The target was N-acetylneuraminate lyase from Clupeocephala, an enzyme that cleaves sialic acid. The sequence used may represent only one domain of the protein.

Target sequence: MCPESEMITGLIAATFTPLTPQGELNLAVIGQYVDYLLEKQRVRSVFVNGTTGEGCSLTLQERKQLAEEWCRQGKGKLDQVIIHVGCLSLQDSQELARHAASVGADAIAVISPSFFKPKNAEALQMF

The binder was a nanobody (VHH) with this starting sequence: EVQLVESGGGVVQPGGSLRLSCVASRISVQFLIIAWYRQTPGNQRDWLATIDFDGDTDYADSVKGRFTVSRDNAKNTVYLQMNSLRPEDTALYYCRDELRGYWGQGTLVTVSS

The site on the target combined loop residues (F16 through Q22, and N26) with a helical surface running from V29, Q32, Y33 and Y36 to the polar E39, K40 and Q41. Residues are numbered sequentially along each chain, not by an antibody scheme. All structures and binding effects described here were computed rather than measured. Each round mutated the current lead, meaning the best design so far, which was initially the starting nanobody.

## Round 1: position 96

The mutation of R to T at position 96, in the binder's CDR3 loop, gave a variant predicted to bind more weakly. Neither it nor the starting design could be placed reliably on the target, so no contact explained the difference. R96 was retained.

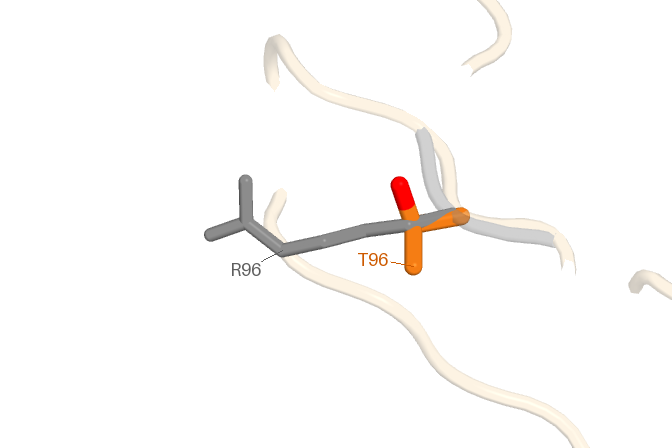
R to T at position 96, with the old binder laid onto the new pose, the old side chain gray and the new one orange; target residues, blue in close-ups, are too distant to appear here. Throughout, dashed lines are the polar contacts of just the one model drawn; the description keeps to bonds found in a majority of the models.

## Round 2: positions 54 and 98

With D to N at position 54 in CDR2 and E to S at position 98 in CDR3, the nanobody was predicted to bind more weakly. The pair removed two negative charges, but the binding geometry remained uncertain and their effects could not be separated. Neither was kept.

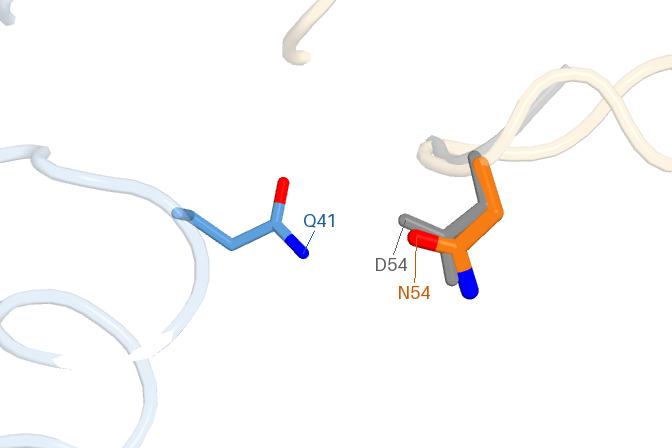
D to N at position 54 with target Q41, the old binder laid onto the new pose.

## Round 3: position 100

A variant carrying R to M at position 100 was also predicted to bind more weakly than the starting design. A positive CDR3 side chain had become a flexible nonpolar one, but there was no dependable model of the complex to show why that mattered. R100 stayed.

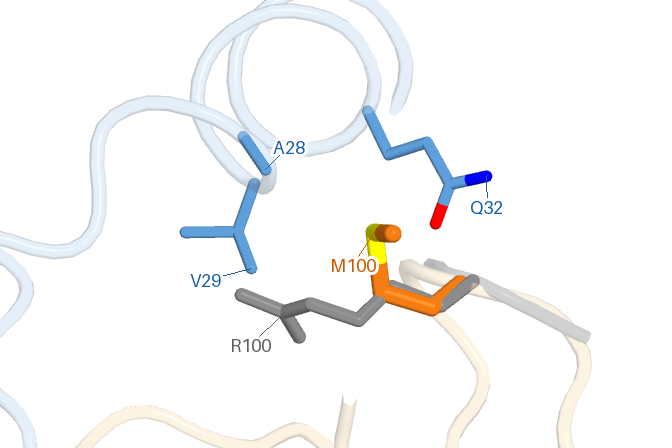
R to M at position 100 with target A28, V29 and Q32, the old binder laid onto the new pose.

## Round 4: positions 31 and 54

Combining F to E at position 31 in CDR1 with D to N at position 54 produced a design predicted to bind more weakly. One loop traded an aromatic ring for an acid while the other lost a charge. The binder's placement was still unresolved, leaving the cause unknown, and the starting design remained the current lead.

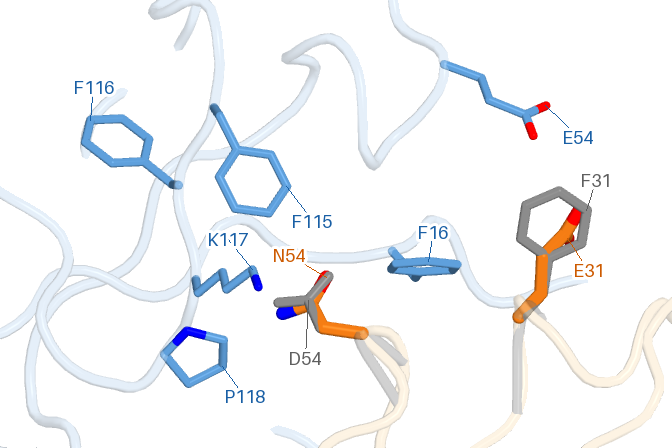
F to E at position 31 and D to N at position 54 with target F16, E54 and F115 through P118, the old binder laid onto the new pose.

## Round 5: positions 30 and 101

After Q to D at position 30 and G to N at position 101, the nanobody was predicted to bind more tightly. Unlike its parent, it took up a well-defined position on the target. In CDR3, N101 hydrogen-bonded to the backbone of target T17 and L19 and rested against P18 and L19, whereas D30 in CDR1 only grazed target K40.

An asparagine side chain can both donate and accept hydrogen bonds, which suits the exposed backbone of a loop, and glycine has no such group. This suggested a larger role for N101, although neither mutation was tested alone. Both entered the current lead.

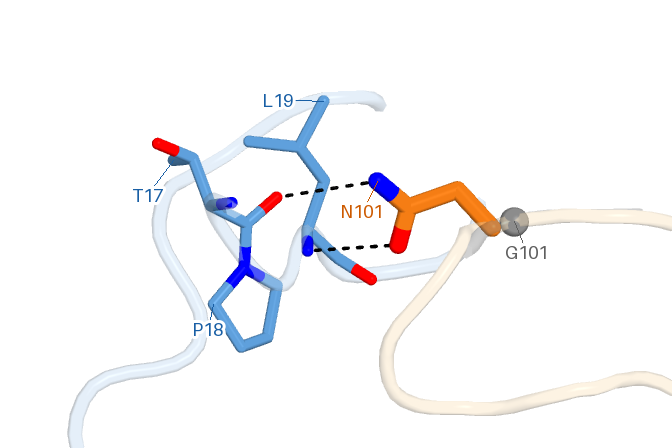
G to N at position 101 with target T17, P18 and L19.

## Round 6: positions 53 and 96

The variant with F to K at position 53 and R to P at position 96 was predicted to bind far more weakly. In the current lead, F53 of CDR2 lay against target Y36, while R96 hydrogen-bonded to the backbone of target L19 and leaned on P21. The variant could no longer be positioned with confidence.

Lysine lacks an aromatic face, and proline both restricts the backbone and lacks arginine's hydrogen-bond donors. Either mutation could have been responsible, and both were discarded.

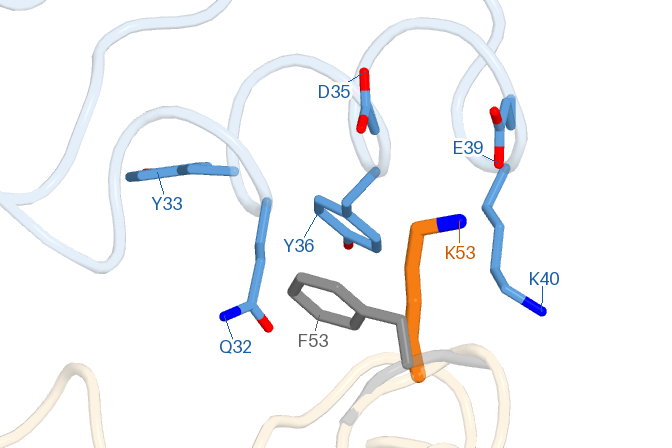
F to K at position 53 with target residues including Q32, Y36 and K40, the variant laid onto the earlier design's pose.

## Round 7: positions 53 and 99

Mutating F to D at position 53 and L to Y at position 99 gave a design predicted to bind far more weakly. Beforehand, binder F53 had contacted target Y36, and L99 in CDR3 had nestled against target V29 and Y33. Afterwards, no reliable complex emerged. A charge may have been unwelcome against the aromatic surface, or tyrosine may have been too bulky for leucine's place. The current lead was unchanged.

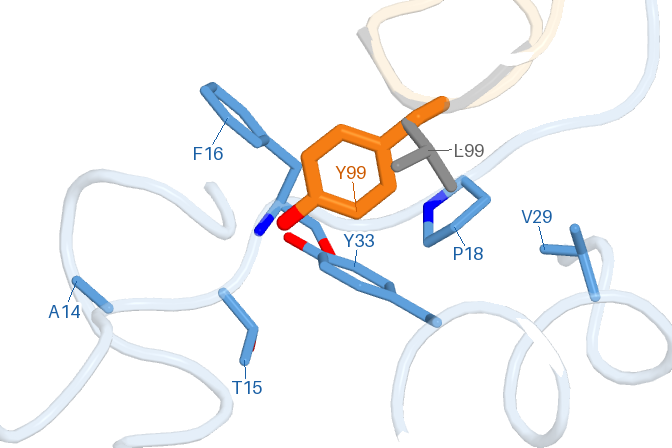
L to Y at position 99 with target residues including F16, P18, V29 and Y33, the variant laid onto the earlier design's pose.

## Round 8: position 33

With the single mutation I to F at position 33 in CDR1, the design was predicted to bind more tightly. Isoleucine had contacted only target Q32, whereas phenylalanine kept that contact and also reached target V29. The larger ring probably covered more of the helix's nonpolar surface. F33 was carried forward.

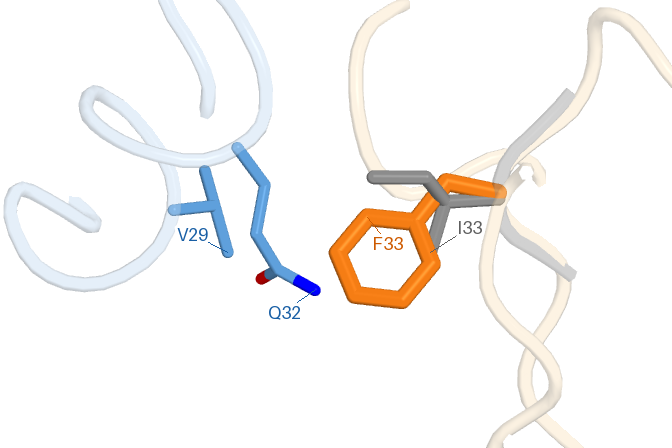
I to F at position 33 with target V29 and Q32.

## Round 9: positions 31 and 99

Together, F to D at position 31 and L to I at position 99 yielded a nanobody predicted to bind far more tightly. Binder F31 had simply rested on target Y36. D31 preserved that contact and added a hydrogen bond, a natural pairing of a carboxylate with a tyrosine hydroxyl. Binder L99, which in the current lead touched target P18 and Y33, gave way to an isoleucine seated against F16, V29 and Y33.

Isoleucine branches closer to the backbone and may have fitted this hydrophobic patch better, but the gain could not be divided between the mutations. Both joined the current lead, even though the binder's framework residue R71 now lay near the similarly charged target K40.

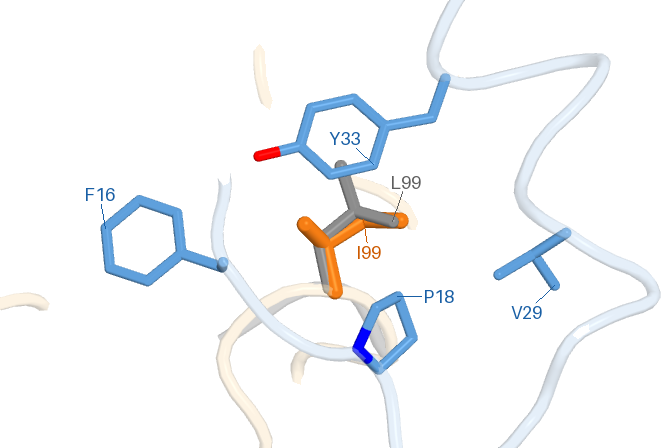
L to I at position 99 with target F16, P18, V29 and Y33.

## Round 10: positions 34 and 52

Predicted binding was essentially unchanged by I to V at position 34 and D to V at position 52. Neither residue at position 34 in CDR1 made a steady target contact. In CDR2, D52 had hydrogen-bonded to target Q32, which valine merely brushed.

Elsewhere, binder D30 and D31 gained salt bridges to target K40, binder F33 reached target Y36, and binder R71 no longer lay near K40. Against this, the binder lost a hydrogen bond from its F53 backbone to K40 and the contact of R96 with target P21. Gains and losses may have cancelled, and the variant was not adopted.

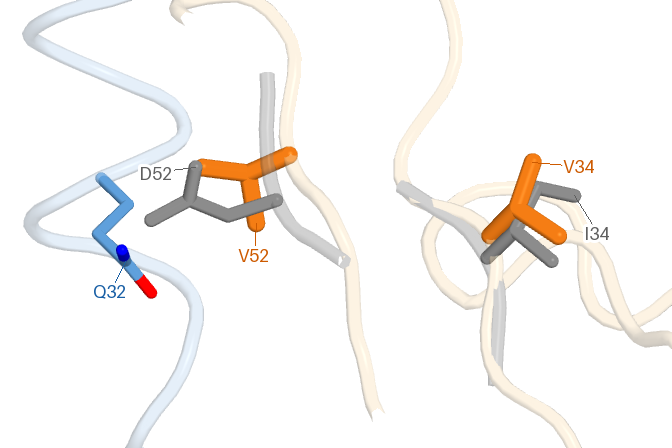
D to V at position 52 and I to V at position 34 with target Q32.

## Round 11: positions 54 and 99

A design bearing D to N at position 54 and I to S at position 99 was predicted to bind far more weakly, and it lacked a dependable binding geometry. In the current lead, D54 sat near the like charge of target E39, so neutralizing it seemed unlikely to be costly. I99, however, filled the patch formed by target F16, V29 and Y33, which a small polar serine would cover poorly. That loss was the likelier cause, though it was not isolated. Both mutations were dropped.

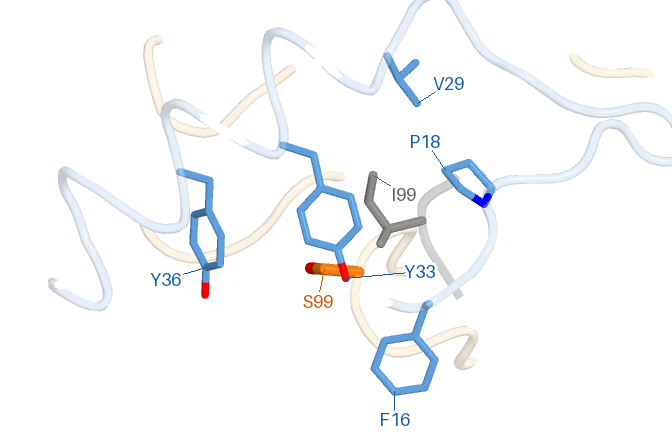
I to S at position 99 with target F16, P18, V29, Y33 and Y36.

## Round 12: positions 52 and 54

Pairing D to V at position 52 with D to N at position 54 left predicted binding about the same. V52 gave up the hydrogen bond to target Q32 for a glancing contact. N54 removed the charge near target E39 and had no steady partner, while binder D30 gained a salt bridge to target K40. The tolerance of N54 here supported serine as the main liability in round 11. The current lead was retained.

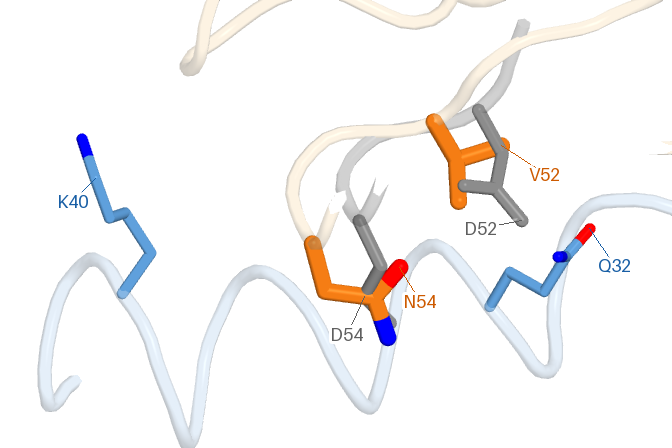
D to V at position 52 and D to N at position 54 with target Q32 and K40.

## Round 13: positions 52 and 58

With D to V at position 52 and D to E at position 58, the variant was predicted to bind about as tightly as the current lead. Position 58 in CDR2 had no lasting target contact in either form, and V52 again lost the hydrogen bond to target Q32.

As in round 10, binder D30 and D31 formed salt bridges with target K40, and binder F33 met target Y36. K40 also lost its hydrogen bond with the binder's F53 backbone and its proximity to R71. The exchange appeared roughly even, and neither mutation was kept.

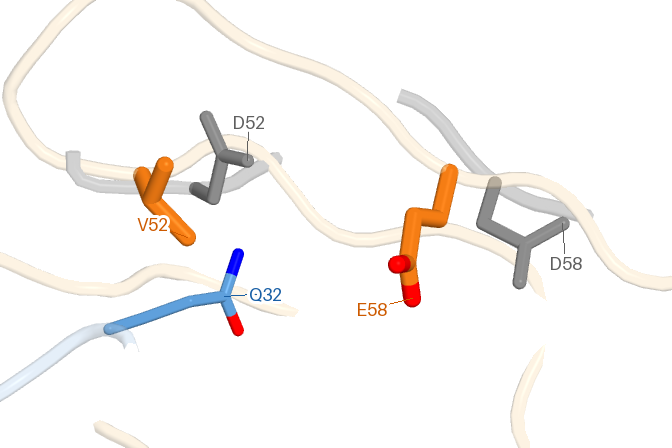
D to V at position 52 and D to E at position 58 with target Q32.

## Round 14: positions 30 and 96

The combination of D to A at position 30 and R to K at position 96 was predicted to bind more weakly. The backbone of binder D30 had hydrogen-bonded to target K40, which A30 scarcely reached. K96 preserved the hydrogen bond to the backbone of target L19 but lost arginine's contact with P21, perhaps because lysine lacks the flat guanidinium group. Either loss could have mattered, and a new contact between binder Q44 and target Q22 evidently did not compensate. D30 and R96 stayed.

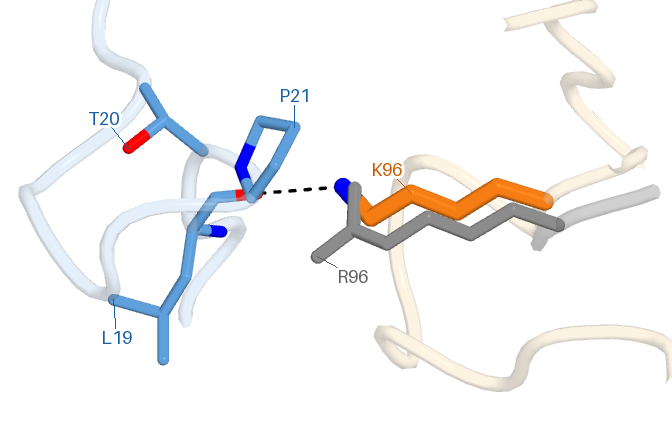
R to K at position 96 with target L19, T20 and P21.

## Round 15: positions 53 and 54

The mutations F to W at position 53 and D to E at position 54 made no appreciable difference to predicted binding. Like phenylalanine, W53 lay against target Q32 and Y36, although it met K40 through packing instead of a backbone hydrogen bond. E54 still placed a negative charge near target E39. Conserving the chemistry at both positions probably explained the result, and the current lead stood.

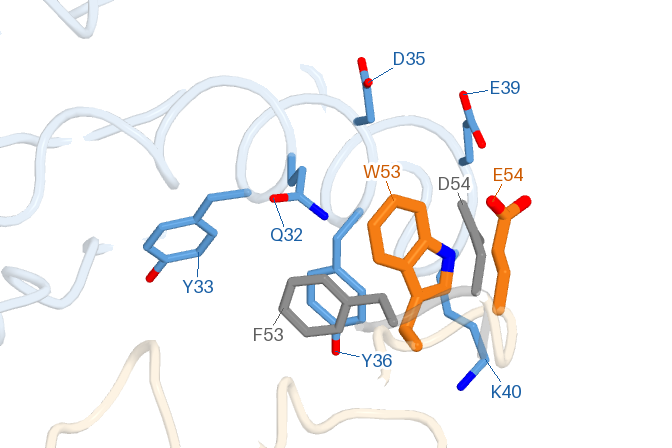
F to W at position 53 and D to E at position 54 with target residues including Q32, Y36, E39 and K40.

## Round 16: positions 34 and 58

A variant with I to V at position 34 and D to E at position 58 was predicted to bind much like the current lead. Neither position engaged the target consistently before or after, which fitted the neutral result of these conservative mutations. They were not carried forward.

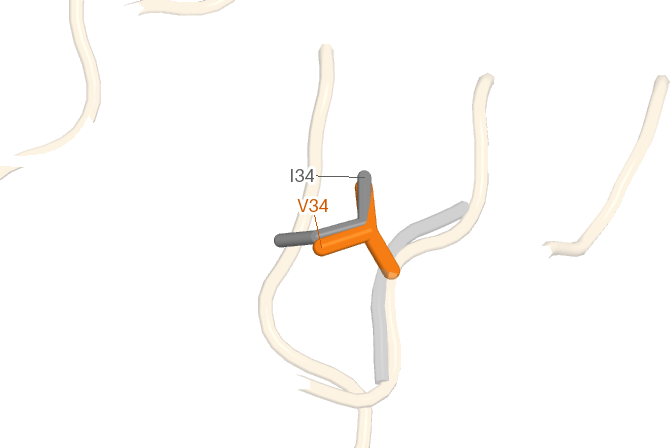
I to V at position 34, with no target residue close enough to be drawn.

## Round 17: positions 33 and 58

After F to L at position 33 and D to K at position 58, predicted binding was about the same. Binder L33 kept the contact with target V29 but not Q32, and binder I99 lost its own contact with V29. Position 58 still had no steady partner despite its reversed charge. Taken with round 8, this suggested that reaching V29 from position 33 mattered more than having a ring there. The current lead was kept.

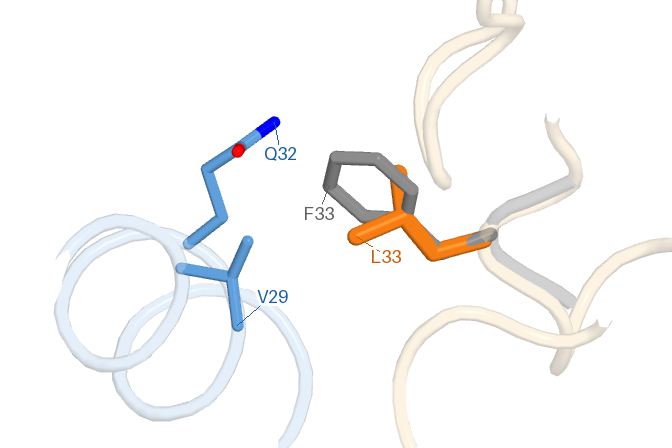
F to L at position 33 with target V29 and Q32.

## The design and its interface

The best design overall came from round 9 and was predicted to bind far more tightly than the starting nanobody, with a confidently modelled interface. It carried Q to D at position 30, F to D at position 31, I to F at position 33, L to I at position 99 and G to N at position 101.

Final sequence: EVQLVESGGGVVQPGGSLRLSCVASRISVDDLFIAWYRQTPGNQRDWLATIDFDGDTDYADSVKGRFTVSRDNAKNTVYLQMNSLRPEDTALYYCRDEIRNYWGQGTLVTVSS

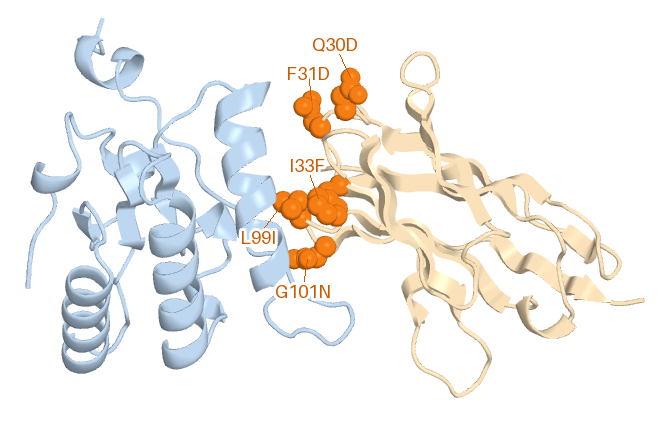
The whole final complex, with the target pale blue, the binder pale orange and the side chains that differ from the start as orange spheres.

Against the target's loop, the predictions favored binder side chains that combined packing with hydrogen bonds to the target backbone: asparagine at 101 and arginine at 96. These were supported by binder R100 on target F16 and by framework Y37 and W103 on target P21. Against the helix, they favored a branched hydrophobic residue such as isoleucine at 99, a nonpolar residue able to reach target V29 at 33, and an aromatic ring at 53. Aspartates at binder positions 31 and 30 completed the interface at target Y36 and K40, respectively.

Binder positions 34, 52, 54 and 58 tolerated the substitutions tried on this design, and variants with extra salt bridges to target K40 brought no net predicted gain. The predictions argued against serine or tyrosine at 99, a charge at 53, and replacing arginine at 96, although most of this evidence came from paired mutations.